# Reading a minibinder interface against a DUF1902 protein

The target is a DUF1902 domain-containing protein from Ktedonobacteria, or possibly one domain of it: MAQQSSVTILHLRYNGRSEELPLAELGLNGQASDAEIKEALAQHLDIASERLASHVVVRTRQAIVVRPEALYG

The starting design is an 82-residue minibinder: SALSQELVRRMARRNFRIGYRRAGPEEGLRAGIAYLLESDEIDREIHSLGLSAAERTELLRRMVEVFERREPEYIAEALAAQ

In silico complex, binder last:
């Protein structure tokens, strides 16, 4: 793939709260897979990784966004 | 297609403006992304379109991409409206 990522910040929504996490603090770079991202987030949150199984990872040129598929209901 | 380019652009523009007003001018793109992440209103709006989960994820991604391309234009619009 010719497209390069300059992403350094991950936006996380979990358990009704949001935070911005530098990828470097998670031990990641912009090429991390969805699975690698979720594993690092589970360690950061001190939770089982299946708690993030339904979270979606949305990637653009400048951002990684990790949030549940739905925020209500 | 349920994800027409026009629909994506209109939703992105509106939601950027809401997020921008909440956070202020220095947070432009990040305010828009934070609003997309946190807004029950946006989540309900997206669900009301009857899209699959994959289509809703793609809509979010496309809205963020519009923010990224149009941020200076959207900031200028927001300042002119003040």
């Amino acid at each position: 793939m010719a497209q390069q990522s300059s992403v350094t910040i991950l936006h996380l929504r979990y358990n009704g709260r949001s935070e911005e996490l530098p990828l470097a603090e998670l031990g990641l770079n912009g090429q991390a897979s969805d699975a690698e991202i979720k594993e690092a987030l589970a360690q950061h949150l001190d939770i089982a990784s299946e708690r993030l199984a339904s979270h979606v990872v949305v990637r653009t040129r400048q951002a990684i966004v990790v949030r549940p598929e739905a925020l209500y209901g | 297609s349920a994800l027409s380019q026009e629909l994506v652009r209109r939703m992105a523009r509106r939601n950027f403006r809401i997020g921008y007003r909440r956070a202020g001018p220095e947070e432009g793109l990040r305010a828009g992304i934070a609003y997309l992440l946190e807004s029950d209103e946006i989540d309900r709006e997206i669900h009301s379109l009857g899209l699959s989960a994959a289509e809703r994820t793609e809509l979010l991604r496309r809205m963020v991409e519009v923010f990224e391309r149009r941020e200076p234009e959207y900031i200028a619009e927001a300042l002119a409206a003040q």

The site spans the target's strands and nearby loops. Binder helix 2 meets target His11, Ser18, Glu20, Val65 and Arg67, helix 3 reaches the target loop around Leu71, and helix 4 lies along target Val58, Thr60 and Gln62.

All complexes here are computed models, so the outcomes are predictions rather than measurements. Each variant edits the best binder so far, called the parent sequence, and is compared with it.

## Variant 1

Changing arginine 44 to leucine is predicted to be harmful. On helix 3, the arginine only grazes target Tyr72, so its contacts do not explain why the variant cannot be placed reliably on the target.

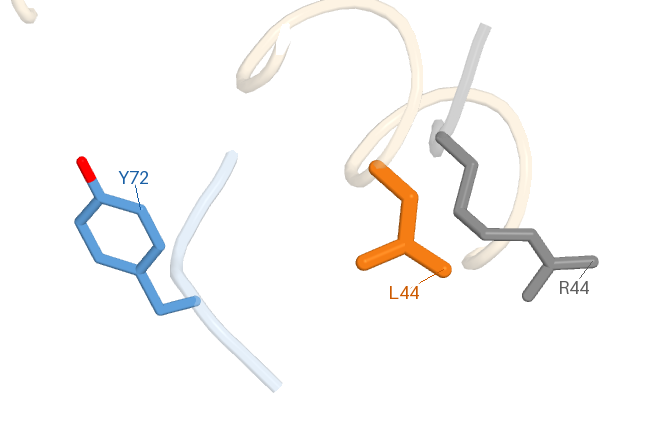
Arginine 44 to leucine beside target Tyr72, with the old side chain gray, the new one orange and the target blue. Here and below, any dashes link polar atoms that lie close in one sampled model; the discussion ignores those that don't recur across predictions.

## Variant 2

With serine 39 to methionine, the modelled interface deteriorates. This loop serine has only marginal contact with target Leu71. The variant's placement is uncertain, perhaps because a long nonpolar side chain suits the turn poorly.

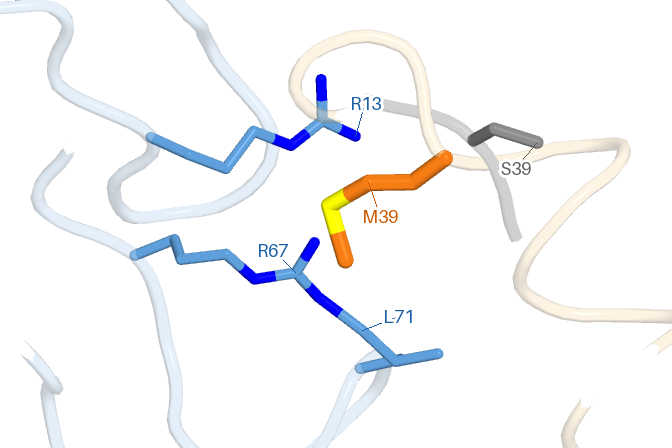
Serine 39 to methionine near target Arg13, Arg67 and Leu71.

## Variant 3

Aspartate 40 to tryptophan is predicted to do harm. The aspartate, early in helix 3, brushes target Leu71 and Tyr72. A large ring might seem suited to those neighbours, but no dependable binding arrangement emerges.

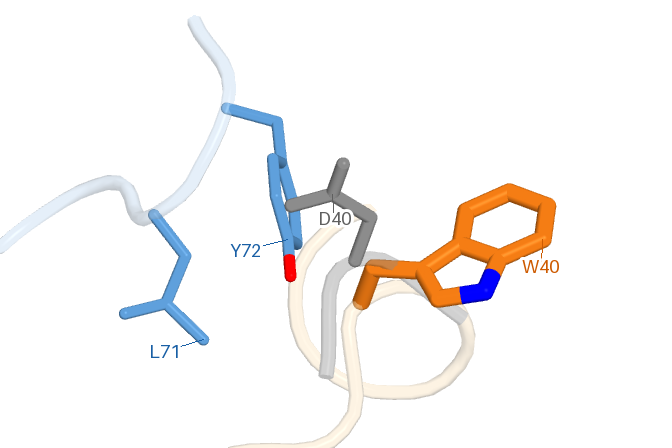
Aspartate 40 to tryptophan with target Leu71 and Tyr72.

## Variant 4

This variant combines glutamate 38 to isoleucine, aspartate 40 to leucine and leucine 60 to lysine, and the modelled interface deteriorates. In the parent sequence, Glu38 hydrogen-bonds to target Ser18, while Leu60 rests against target Val58 and Arg67. Isoleucine cannot make that bond, and lysine may repel the arginine, but the new contacts are uncertain.

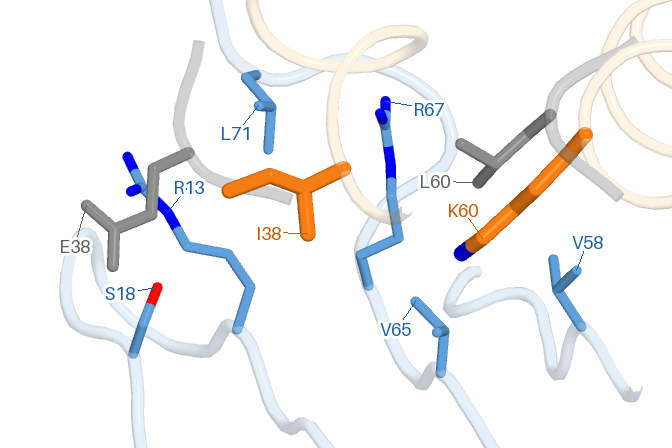
Glutamate 38 to isoleucine and leucine 60 to lysine, overlaid on the parent pose near target Ser18, Val58 and Arg67.

## Variant 5

Together, arginine 30 to alanine, leucine 37 to tyrosine and arginine 44 to methionine are predicted to be harmful. On helix 2, Arg30 forms a salt bridge with target Glu20, and Leu37 nestles among target His11, Val65 and Arg67. Losing the charge or crowding that spot could each explain the poorly defined complex.

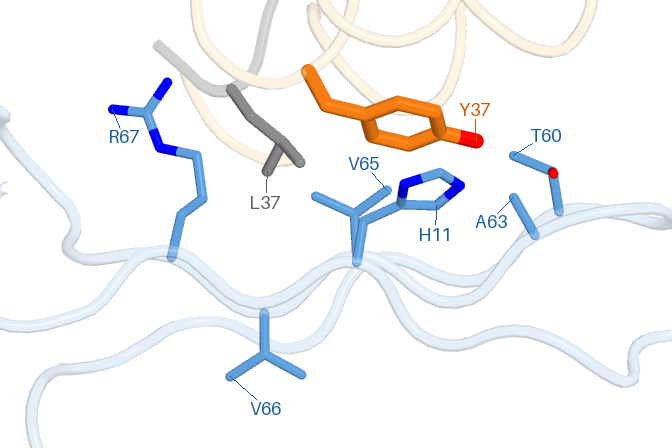
Leucine 37 to tyrosine, overlaid on the parent pose near target His11, Val65 and Arg67.

## Variant 6

After arginine 30 to glutamate, valine 64 to arginine and glutamate 68 to aspartate, the modelled interface deteriorates. Binder Val64 originally touches target Thr60, while Glu68 hydrogen-bonds to that threonine and the target's Gln62 backbone. Aspartate may fall short, and binder Glu30 could repel target Glu20. The fit is uncertain, and these effects cannot be separated.

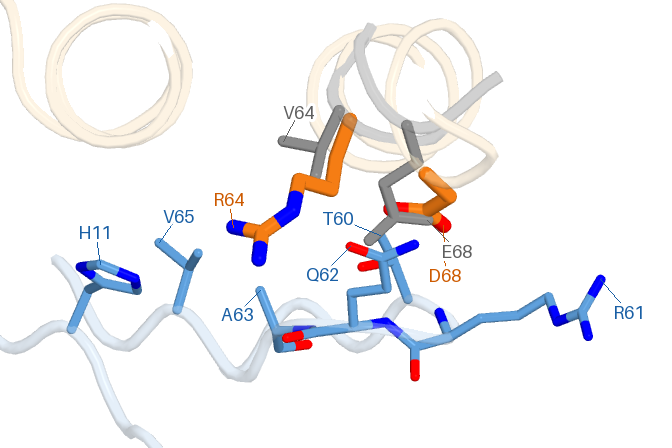
Glutamate 68 to aspartate and valine 64 to arginine, overlaid on the parent pose near target Thr60 and Gln62.

## Variant 7

With valine 64 to isoleucine, the modelled interface improves greatly. Both side chains sit against target Thr60 from helix 4, and isoleucine's extra carbon probably fills the space better while staying nonpolar. Elsewhere, binder Leu29 gains contact with target Gln62, and binder Asp43 loses its packing against target Leu71. Ile64 is carried forward.

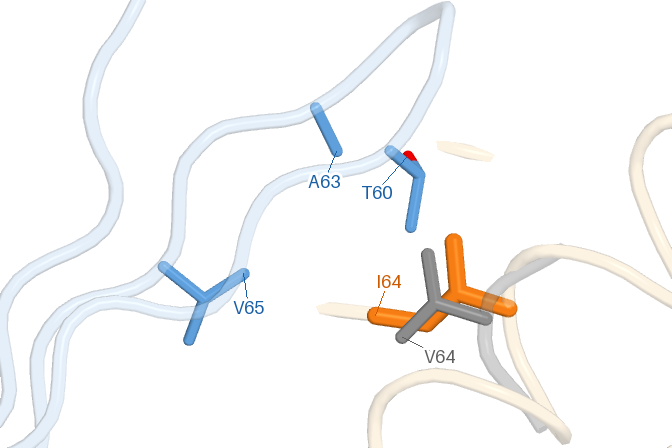
Valine 64 to isoleucine beside target Thr60, Ala63 and Val65.

## Variant 8

Histidine 47 to phenylalanine, arginine 61 to valine and glutamate 65 to aspartate are jointly predicted to be very harmful. The original residues touch target Tyr72, Val58 and Thr60, respectively. Shortening two helix 4 side chains may withdraw packing, though the model is too uncertain to show it.

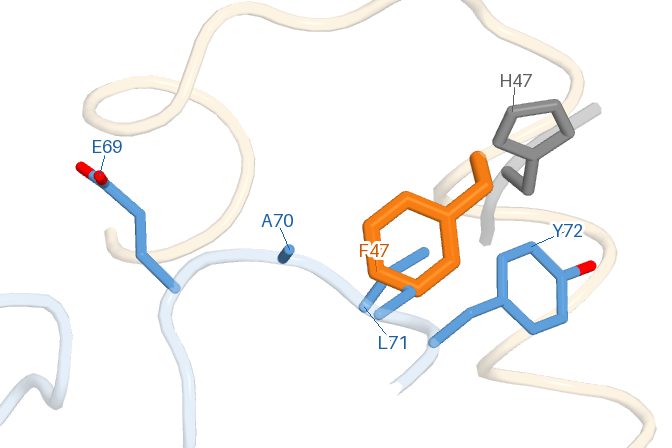
Histidine 47 to phenylalanine, overlaid on the parent pose near target Leu71 and Tyr72.

## Variant 9

Trimming isoleucine 42 to valine makes the modelled interface deteriorate sharply. This helix 3 residue has no consistent target partner in the parent sequence, so contacts do not explain the loss of a well-defined complex.

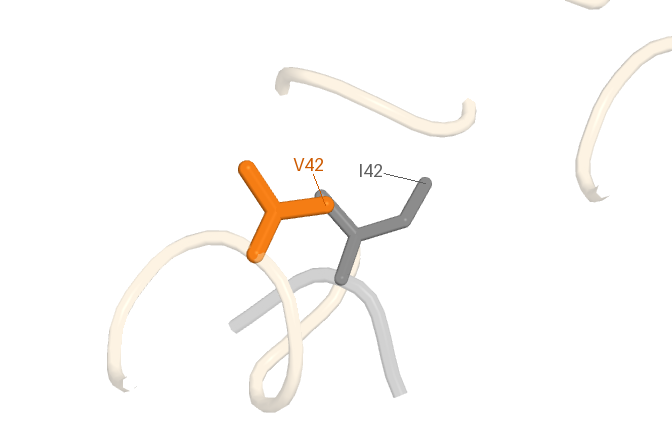
Isoleucine 42 to valine, with no target residue close enough to draw.

## Variant 10

Arginine 30 to tyrosine is predicted to be strongly harmful. The arginine lies against target His11 and pairs with target Glu20. Neutral tyrosine cannot keep that salt bridge, which may be why the binder finds no clear position.

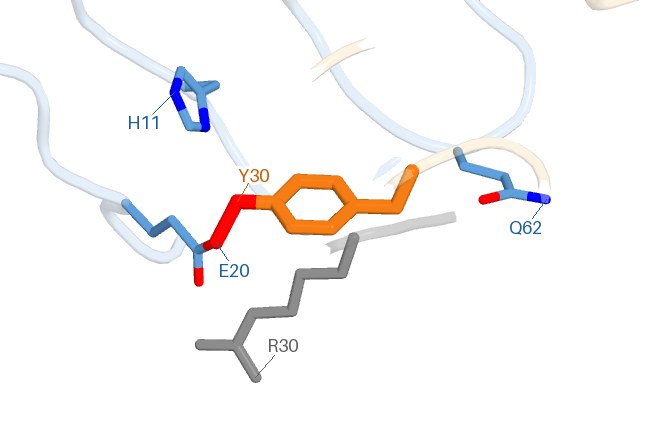
Arginine 30 to tyrosine near target His11, Glu20 and Gln62.

## Variant 11

On changing aspartate 43 to glutamine, the modelled interface deteriorates. The helix 3 aspartate only skims target Leu71 and Tyr72, whereas glutamine settles against Tyr72. That added contact may not repay the loss of negative charge near target Arg67.

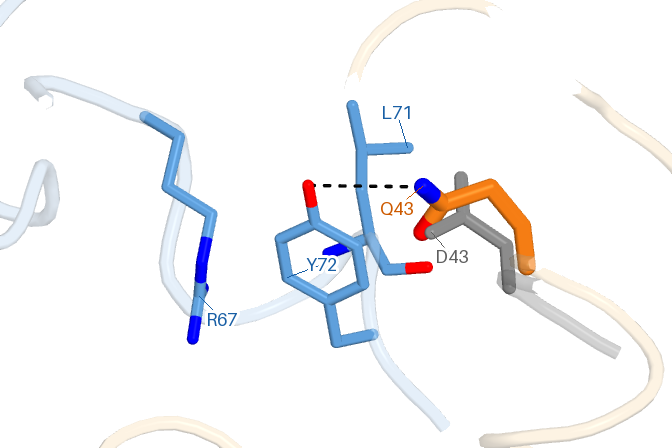
Aspartate 43 to glutamine with target Arg67, Leu71 and Tyr72.

## Variant 12

Leucine 37 to tyrosine, now alone, is predicted to be very harmful. The leucine fits against target Val65 and Arg67, and its backbone hydrogen-bonds to target Arg13. Tyrosine yields no trustworthy complex, suggesting that its ring is too bulky here.

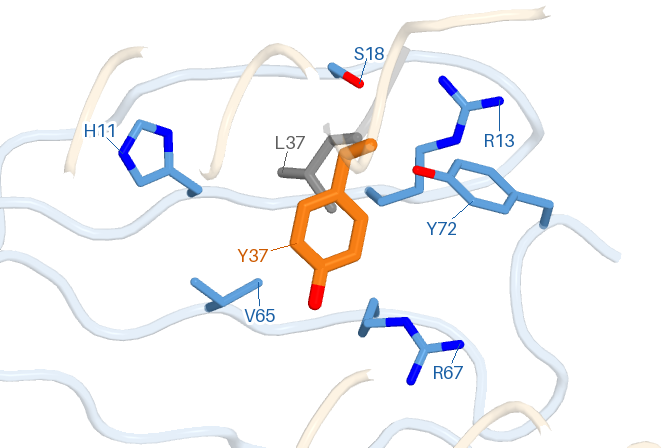
Leucine 37 to tyrosine among target His11, Arg13, Val65 and Arg67.

## Variant 13

Switching leucine 60 to histidine improves the modelled interface greatly. Leucine touches target Val58, whereas histidine meets target Val65 and hydrogen-bonds to target Arg67. Its polar ring plausibly suits this mixed surface.

Binder Leu36 gains a backbone hydrogen bond to target Tyr72, and binder Arg56 bonds to the target backbone at Glu69 and Leu71, although binder His47 loses its packing against Tyr72. His60 joins the parent sequence.

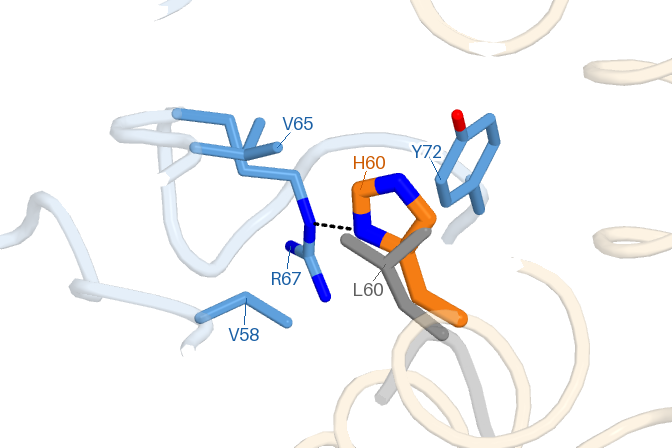
Leucine 60 to histidine with target Val58, Val65, Arg67 and Tyr72.

## Variant 14

With isoleucine 33 to tryptophan, glutamate 38 to serine and arginine 61 to glutamine, the modelled interface deteriorates severely. The replaced residues contact target His11, Ser18 and Val58, respectively. Added bulk or lost reach could be responsible, but the new geometry is unresolved.

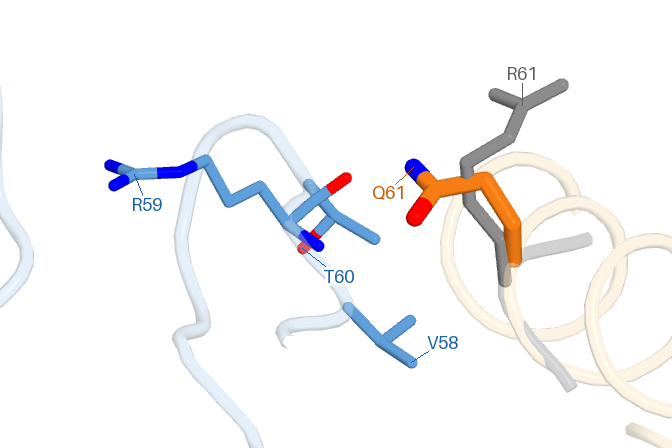
Arginine 61 to glutamine, overlaid on the parent pose near target Val58, Arg59 and Thr60.

## Variant 15

Combining leucine 37 to phenylalanine, glutamate 38 to proline and arginine 61 to tyrosine is predicted to be highly harmful. No reliable arrangement results. Rings may disturb packing at target Val65 and Val58, while proline could distort helix 2 beside target Ser18.

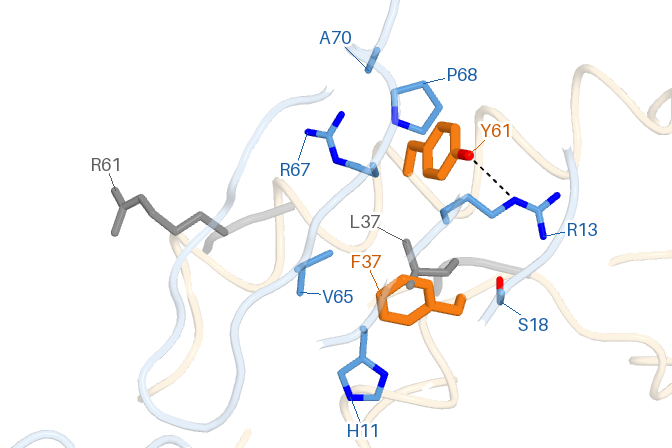
Leucine 37 to phenylalanine and arginine 61 to tyrosine, with target His11, Val65 and Arg67.

## Variant 16

Alanine 34 to arginine makes the modelled interface deteriorate sharply. The helix 2 alanine lightly touches target His11 and Glu20. Arginine looks like a partner for that glutamate, yet the binder's placement becomes uncertain, for reasons the contacts do not reveal.

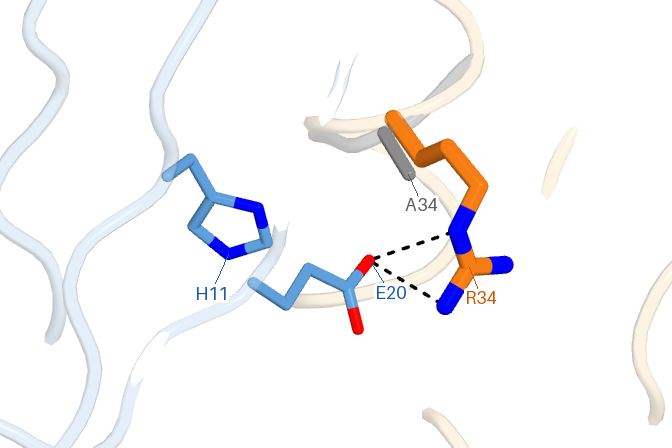
Alanine 34 to arginine beside target His11 and Glu20.

## Variant 17

With alanine 34 to arginine, isoleucine 42 to valine and histidine 60 to leucine, the modelled interface improves. Binder Arg34 forms a salt bridge with target Glu20. Position 42 loses a faint contact with target Tyr72, and Leu60 leans on target Arg67 without histidine's hydrogen bond.

Elsewhere, binder Leu37 gains packing against target His11, binder Asp43 pairs with target Arg13, and binder Ile46 shifts from target Tyr72 to Leu71. Hydrogen bonds to target Tyr72 and Gly73 disappear.

The first two edits are each predicted to be very harmful alone, and the third reverses a large gain, so their effects appear to depend on the surrounding sequence. All three are carried forward.

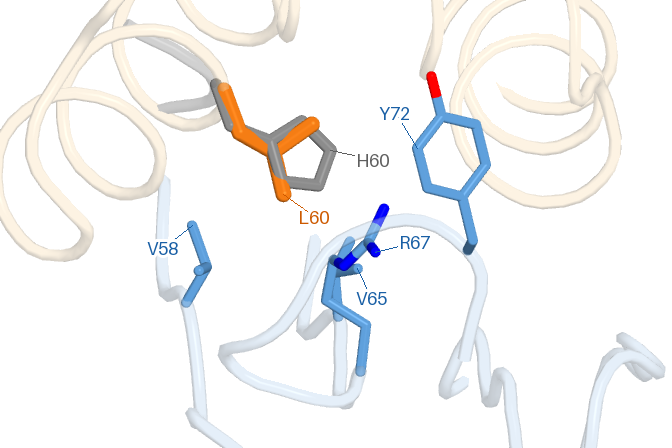
Histidine 60 to leucine with target Val58, Val65, Arg67 and Tyr72.

## Variant 18

Glutamate 65 to aspartate is predicted to be very harmful. The glutamate reaches from helix 4 to target Thr60. Aspartate keeps the charge but gives no convincing complex, so side-chain length or glutamate's greater preference for helices probably matters.

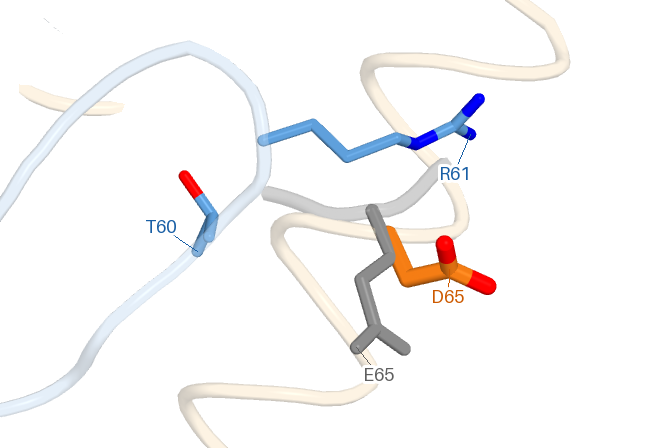
Glutamate 65 to aspartate near target Thr60 and Arg61.

## What the target wants

Variant 17 is the best design overall, with a far better predicted interface than the start, from which it differs by Arg34, Val42 and Ile64: SALSQELVRRMARRNFRIGYRRAGPEEGLRAGIRYLLESDEVDREIHSLGLSAAERTELLRRMIEVFERREPEYIAEALAAQ

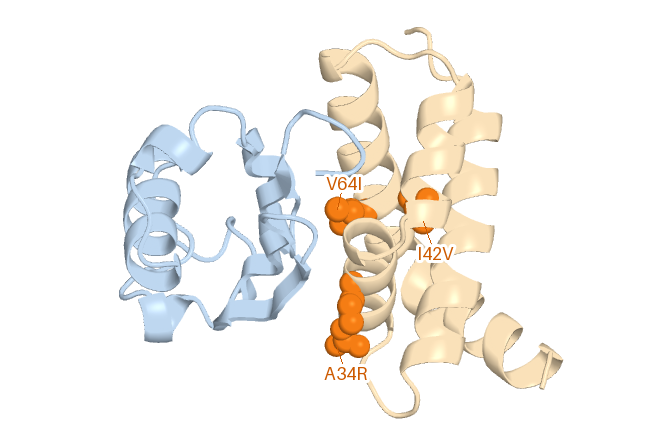
The final complex, with the target pale blue, the binder pale orange and side chains that differ from the start as orange spheres.

On binder helix 2, the predictions favor Arg30 facing target Glu20, with aliphatic Ile33 and Leu37 covering the target patch around His11 and Val65. On helix 3, they favor acidic Asp43 near the target's arginines. On helix 4, they favor nonpolar Ile64 and the long Glu65 against target Thr60, while Glu68 supplies hydrogen bonds and Arg61 covers target Val58.

Other preferences are conditional: binder Arg34 and Val42 are favored only in combination with each other and Leu60, while histidine is favored at position 60 without them. The predictions argue against tyrosine at binder positions 30 and 37, shortening Glu65, and placing large nonpolar side chains at the peripheral positions 39, 40 and 44.